Client: The target is the GGDEF domain of the Escherichia coli diguanylate cyclase DgcP. What site does my nanobody occupy?

Target sequence: HKIMIAFIDLDNFKLINDRFGHNSGDLFLIQVGERLNTLQQNGEVIGRLGGDEFLVVSLNNENADISSLRERIQQQIRGEYHLGDVDLYYPGASLGIVEVDPETTDADSALHAADIAMYQEKKHKQKTPFVAHP

Starting nanobody: QVQLVESGGGVVQPGRSLRLSCAASGFTLRGLEQGWYRQAPGKQRELVASIDIYGDTANYADSVKGRFTISRDNSKNTMYLQMNSLKPEDTAVYYCAKREPLGGLLVTYWGQGTQVTVSS

Structure prediction before any mutation:
Amino acid sequence: HKIMIAFIDLDNFKLINDRFGHNSGDLFLIQVGERLNTLQQNGEVIGRLGGDEFLVVSLNNENADISSLRERIQQQIRGEYHLGDVDLYYPGASLGIVEVDPETTDADSALHAADIAMYQEKKHKQKTPFVAHP
Amino acid sequence: QVQLVESGGGVVQPGRSLRLSCAASGFTLRGLEQGWYRQAPGKQRELVASIDIYGDTANYADSVKGRFTISRDNSKNTMYLQMNSLKPEDTAVYYCAKREPLGGLLVTYWGQGTQVTVSS
């Protein structure tokens, strides 16, 4: 059966570090990791690739699609984060998600495809004007 | 660096008035969403009054409508809460807060708080 691989890049992580310091950035990453770990209850495997990049592998999901996994990941990441004297509402990450056949695709090729998909999502977001507070 | 400092709290008798001030530094208050919150002992922090990002519309908690007035003076970079007809149930630590976008993020800055105690 096919698997899904999600490559996660935390938008604006450098901005969090630059504005609030690396201790606040570390608190943010810890909270993201804790939120993503809730996905393990559904059999997903969570990894951290370093810095502000995470990986989610979803195995053997009958009738699942990329949009379903995307929403589940974003629901975990989106929300309020507490960074000491400030609170931060984080609207979500850039995700590159691909479906691969493990019999015909090795791990490096799968990660590369997910990275390309994530890069295209980041490019699309850069074209969107900054949204004023709702 | 962004900083909010509350002042004007104290101990007053019921029916009296206080005026709280929130001095802002490191940014301009004009055009930013901001408000006053309070936290009574053993209770969660609650919104008291807010001004929208356009500065034209004030909103108030039902418990303070008609008694409290939020305002701001952009020349002094200061927000105020005029509290009239104070009641013992208004006793709390009062915080000012400001919300602003930072890139695609929404950040809330909190002041350190000023104590208001209403007792006979």

Consultant: Its CDR3 loop pairs with a target strand at D87 and Y89 and rests against a helix carrying L15, I16, R19 and F20. Numbering is sequential along each chain, without an antibody scheme. All structures and outcomes here come from computation rather than experiment. Each variant is compared with its parent, the best design so far.

Client: What does I53→L + L106→I do?

Consultant: Predicted affinity is essentially unchanged, so the parent stays. Binder position 53, in CDR2, has no stable target contact either way. Position 106 hydrogen-bonds to target Y89 backbone to backbone, which isoleucine does just as leucine does.

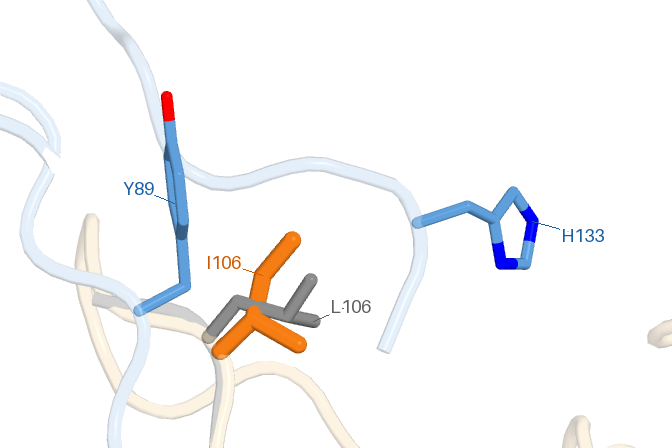
Binder L106→I beside target Y89 and H133, with the old side chain gray, the new one orange and target residues blue. In every panel, a dashed line is a polar contact in that particular model; the description keeps to bonds found in a majority of the models.

Client: And P101→E + L105→F, in CDR3?

Consultant: The modelled interface is about as good as before, and neither is kept. Glutamate adds hydrogen bonds to the target backbone at F130 and V131. Phenylalanine occupies leucine's pocket, formed by target N12, I16, L88 and Y90, and also reaches P91. The extra contacts bring no net benefit.

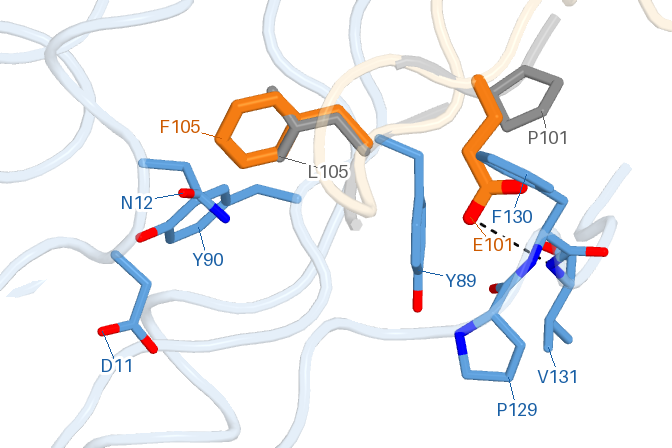
Binder P101→E + L105→F with target N12, Y90, F130 and V131.

Client: What about E33→T + T108→W?

Consultant: This variant is predicted to bind more weakly and is dropped. In the parent, E33 grazes target H133 and T108 pairs with the backbone of target D87. The variant cannot be placed reliably, so contacts cannot explain the loss.

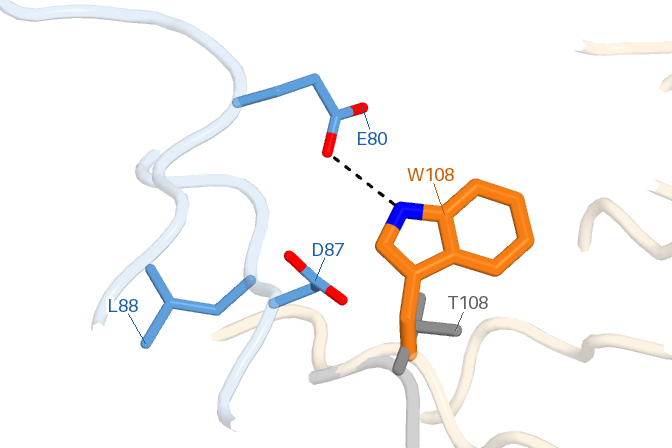
Binder T108→W with target E80, D87 and L88.

Client: How does L105→M fare alone?

Consultant: Predicted affinity increases greatly, making this the parent. Methionine keeps leucine's pocket contacts and adds target P91, while the backbone of binder G103 gains a hydrogen bond to target N12. A flexible, unbranched side chain probably fits this largely hydrophobic pocket better and lets the loop settle.

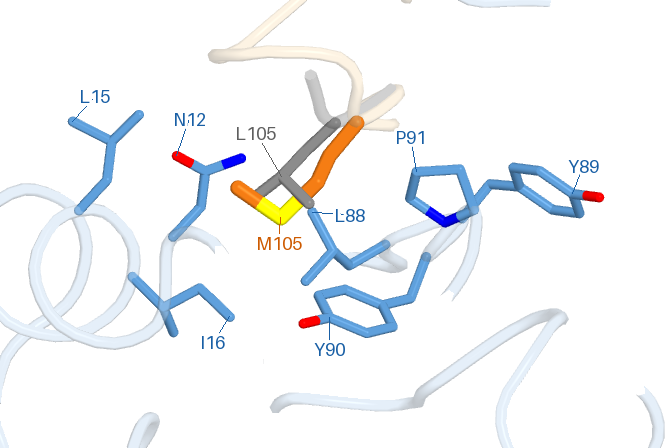
Binder L105→M among target N12, I16, L88, Y90 and P91.

Client: What follows from F27→W + M105→Y?

Consultant: The modelled interface deteriorates sharply, so the parent stands. Binder position 27 only brushes target R19 with either residue. Tyrosine reaches target F28 and hydrogen-bonds to the D11 backbone, but gives up methionine's contacts with L88 and P91. Its rigid, polar-tipped ring may suit the pocket poorly, though the substitutions are not separated.

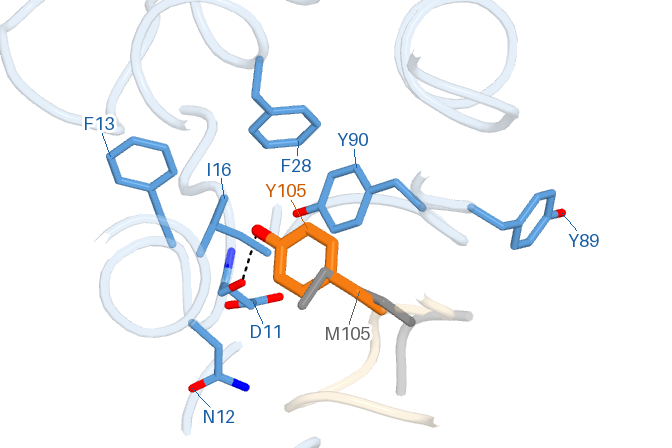
Binder M105→Y among target D11, N12, I16, F28 and Y90.

Client: And G103→D + L106→I?

Consultant: Predicted affinity increases slightly, and both are carried forward. Aspartate retains the backbone hydrogen bond to target N12 and now nestles against that residue, while isoleucine preserves the pairing with target Y89. A polar side chain beside asparagine is plausibly helpful, but the gain belongs to the pair.

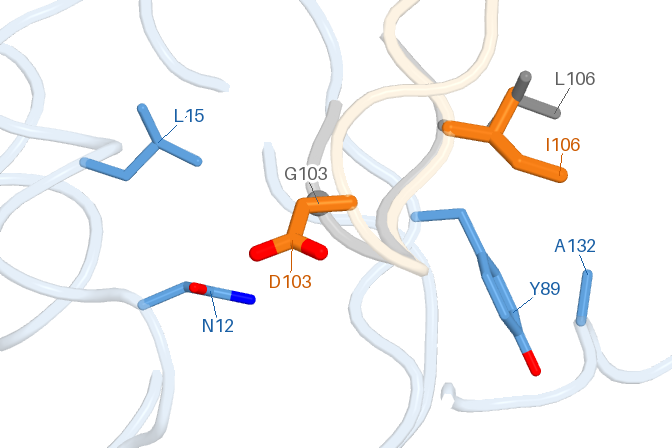
Binder G103→D + L106→I with target N12, L15, Y89 and A132.

Client: What happens with R99→K + D103→N + T108→R?

Consultant: Predicted binding holds level, and the parent remains. Binder position 99 stays out of steady contact. Asparagine hydrogen-bonds to target N12 and touches L15, and arginine adds a salt bridge to target D87. Exposed polar pairs often barely repay the cost of shedding water, which may apply here.

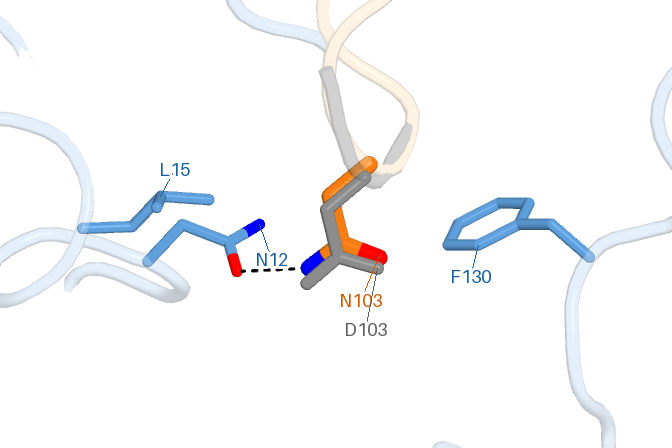
Binder D103→N near target N12, L15 and F130.

Client: What about L29→G + R30→I + D56→G, in CDR1 and CDR2?

Consultant: The variant is predicted to bind more tightly and becomes the parent. None of these positions contacts the target steadily, before or after, although binder V107 now meets target V86. The effect may be indirect; the contacts do not identify its source.

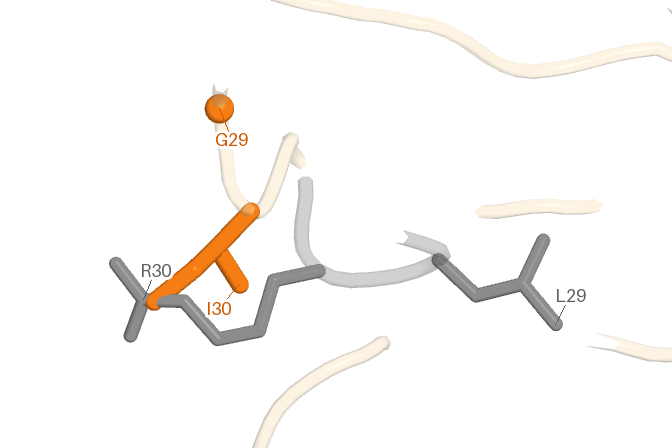
Binder L29→G + R30→I, with the old binder overlaid on the new pose and no target residue near enough to draw.

Client: How about T57→I + D103→P + G104→D?

Consultant: Predicted affinity decreases, so these are discarded. Binder position 57 makes no lasting contact. Proline keeps the backbone bond to target N12 but loses the side-chain bond that D103 makes in this parent. The new D104 bonds to N12 instead, while binder M105 loses target P91. Replacing a flexible glycine and adding proline may distort the loop.

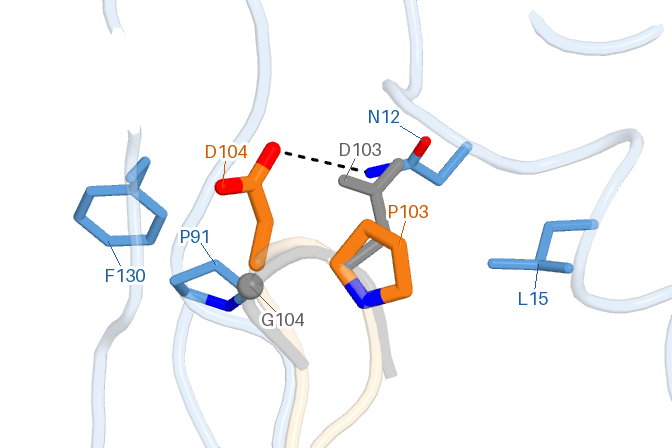
Binder D103→P + G104→D with target N12, L15, P91 and F130.

Client: And G104→Y by itself?

Consultant: There is little change in predicted affinity, and glycine stays. Where glycine skims target P91, tyrosine lies against target Q126, K127 and T128, with hydrogen bonds to the Q126 and K127 backbone. Losses elsewhere may offset this: binder D103 loses its backbone bond to target N12, and binder Y109 its bond to target R19.

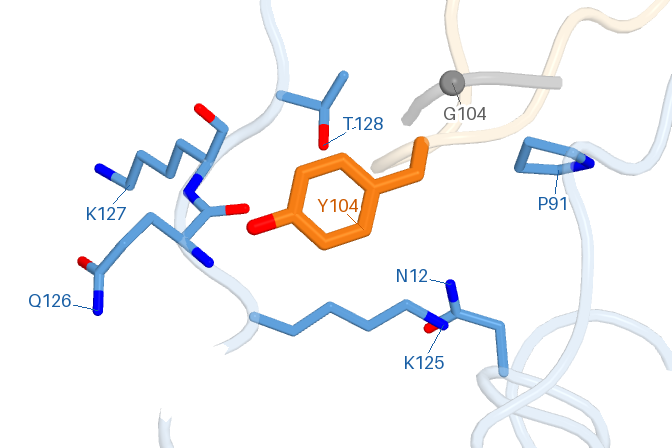
Binder G104→Y with target P91, Q126, K127 and T128.

Client: What does Q34→M + G104→D give?

Consultant: The modelled interface is comparable to the parent's, so neither is adopted. Binder position 34 has no consistent contact. Aspartate hydrogen-bonds to target N12 and touches P91 and F130, but binder D103 loses its backbone bond to N12 and M105 its contact with P91. The neighbors seem to be trading partners.

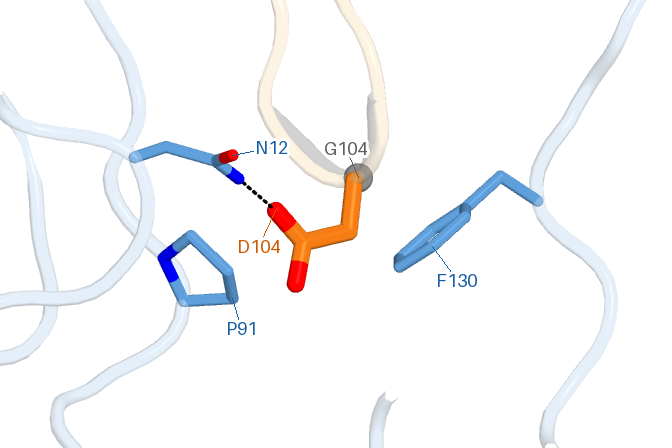
Binder G104→D beside target N12, P91 and F130.

Client: And D103→I + V107→H + T108→Y?

Consultant: This one is predicted to bind far more weakly and is set aside. The backbone bonds at binder 103 and 108 survive, but isoleucine has no polar side chain for target N12. Histidine keeps valine's contact with target F20 but loses V86, and binder M105 loses target N12 and P91. Disturbed hydrophobic packing is a plausible cause, with no single substitution isolated.

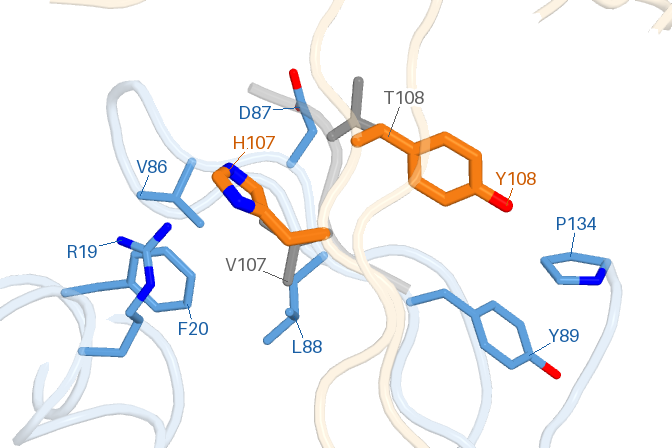
Binder V107→H + T108→Y with target F20, V86, D87 and Y89.

Client: What comes of G31→P + R99→T + G104→D?

Consultant: Predicted affinity hardly moves, leaving the parent in place. Binder positions 31 and 99 have no firm contact either way. D104 again engages target N12 and P91 as the backbone of binder D103 and the side chain of M105 let go of them.

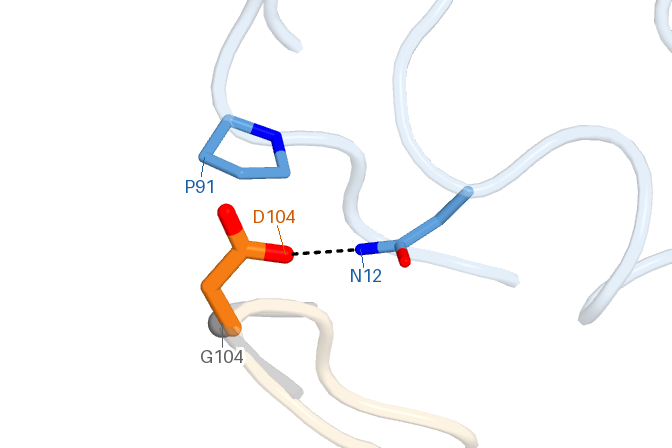
Binder G104→D with target N12 and P91.

Client: Does R99→T matter on its own?

Consultant: Predicted binding is much the same, so arginine stays. Neither residue holds on to the target, and new contacts from binder I106 to target A132 and H133 bring no evident advantage.

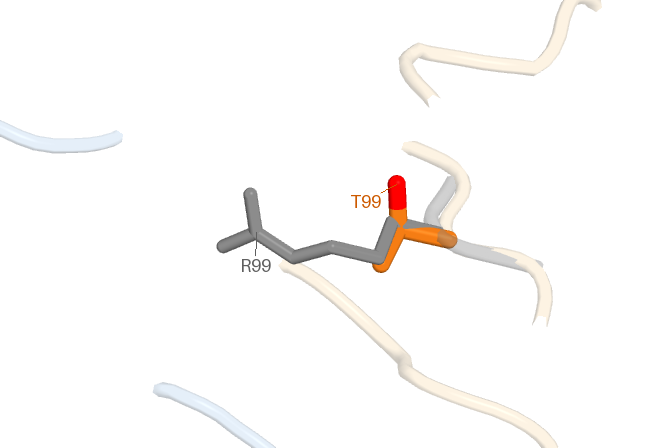
Binder R99→T, with no target residue close enough to show.

Client: What about D103→Q + T108→Y + Y109→K?

Consultant: The modelled interface deteriorates severely, and the parent is retained. Lysine forms a salt bridge with target D85 but abandons tyrosine's hydrogen bond to target R19 and its packing against F20 and V86. Glutamine loses the side-chain bond to target N12, while binder 108 keeps its backbone pairing. A charge pair may be a poor replacement for the aromatic ring, though the other substitutions could contribute.

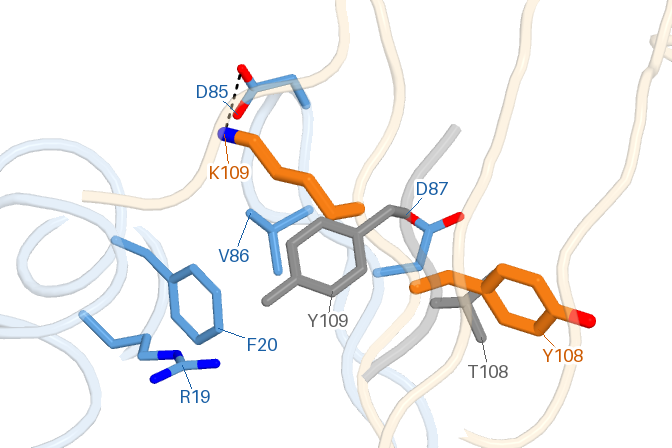
Binder T108→Y + Y109→K with target R19, F20, D85, V86 and D87.

Client: And M105→W?

Consultant: Predicted affinity decreases steeply, so methionine remains. The variant has no trustworthy pose from which to read contacts. Tryptophan is probably too bulky for the pocket that methionine fills between target I16, L88 and Y90.

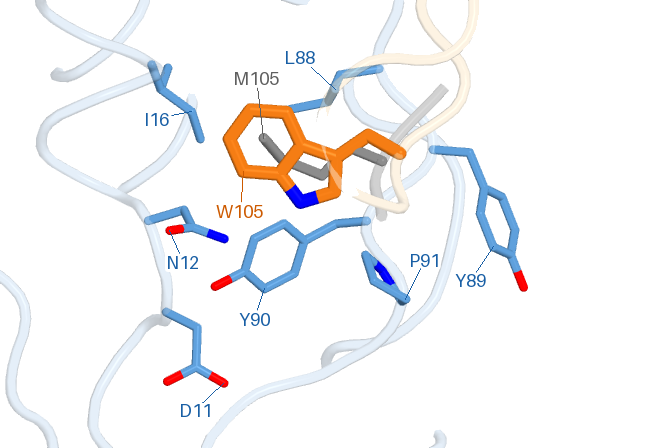
Binder M105→W among target N12, I16, L88, Y90 and P91.

Client: Which design is best overall?

Consultant: The one carrying L29→G + R30→I + D56→G + G103→D + L105→M + L106→I. It is predicted to bind far more tightly than the start, with moderate confidence in the modelled interface.

Its sequence: QVQLVESGGGVVQPGRSLRLSCAASGFTGIGLEQGWYRQAPGKQRELVASIDIYGGTANYADSVKGRFTISRDNSKNTMYLQMNSLKPEDTAVYYCAKREPLDGMIVTYWGQGTQVTVSS

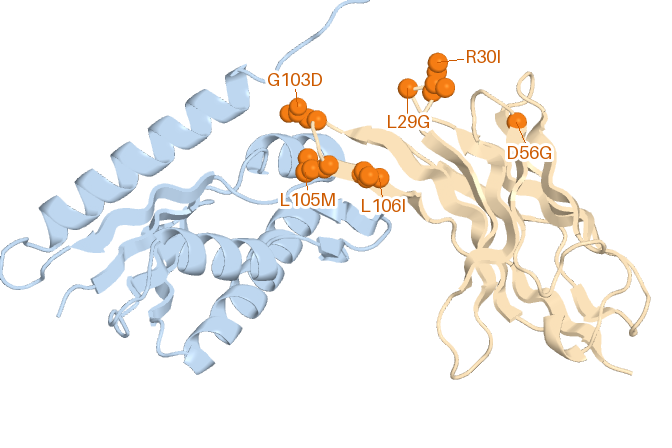
The whole final complex, with the target pale blue, the binder pale orange and side chains that differ from the start as orange spheres.

Client: What does this target want from a binder?

Consultant: The predictions favor a CDR3 whose backbone at 106 and 108 pairs with target Y89 and D87, with flexible, hydrophobic methionine at 105 in the adjoining pocket. Nonpolar binder L102 and V107 and aromatic Y109 cover the patch of target L15, F20 and V86. Polar contacts surround it: binder E100 and Y109 with target R19, binder D103 with target N12, and framework W110 with target D87. Positions 100, 102 and 110 are never varied, so their preferences are inferred from contacts alone. The substitutions at binder 29, 30 and 56 are favored as a group.

The predictions disfavor tryptophan at binder 105. Less certainly, since they occur in combinations, they also disfavor tyrosine there, proline at 103, histidine at 107, large aromatics at 108 and lysine at 109. Extra contacts from 101 or 104 offer no clear gain, so the priority is preserving the pocket fit, the strand pairing and the hydrophobic patch together.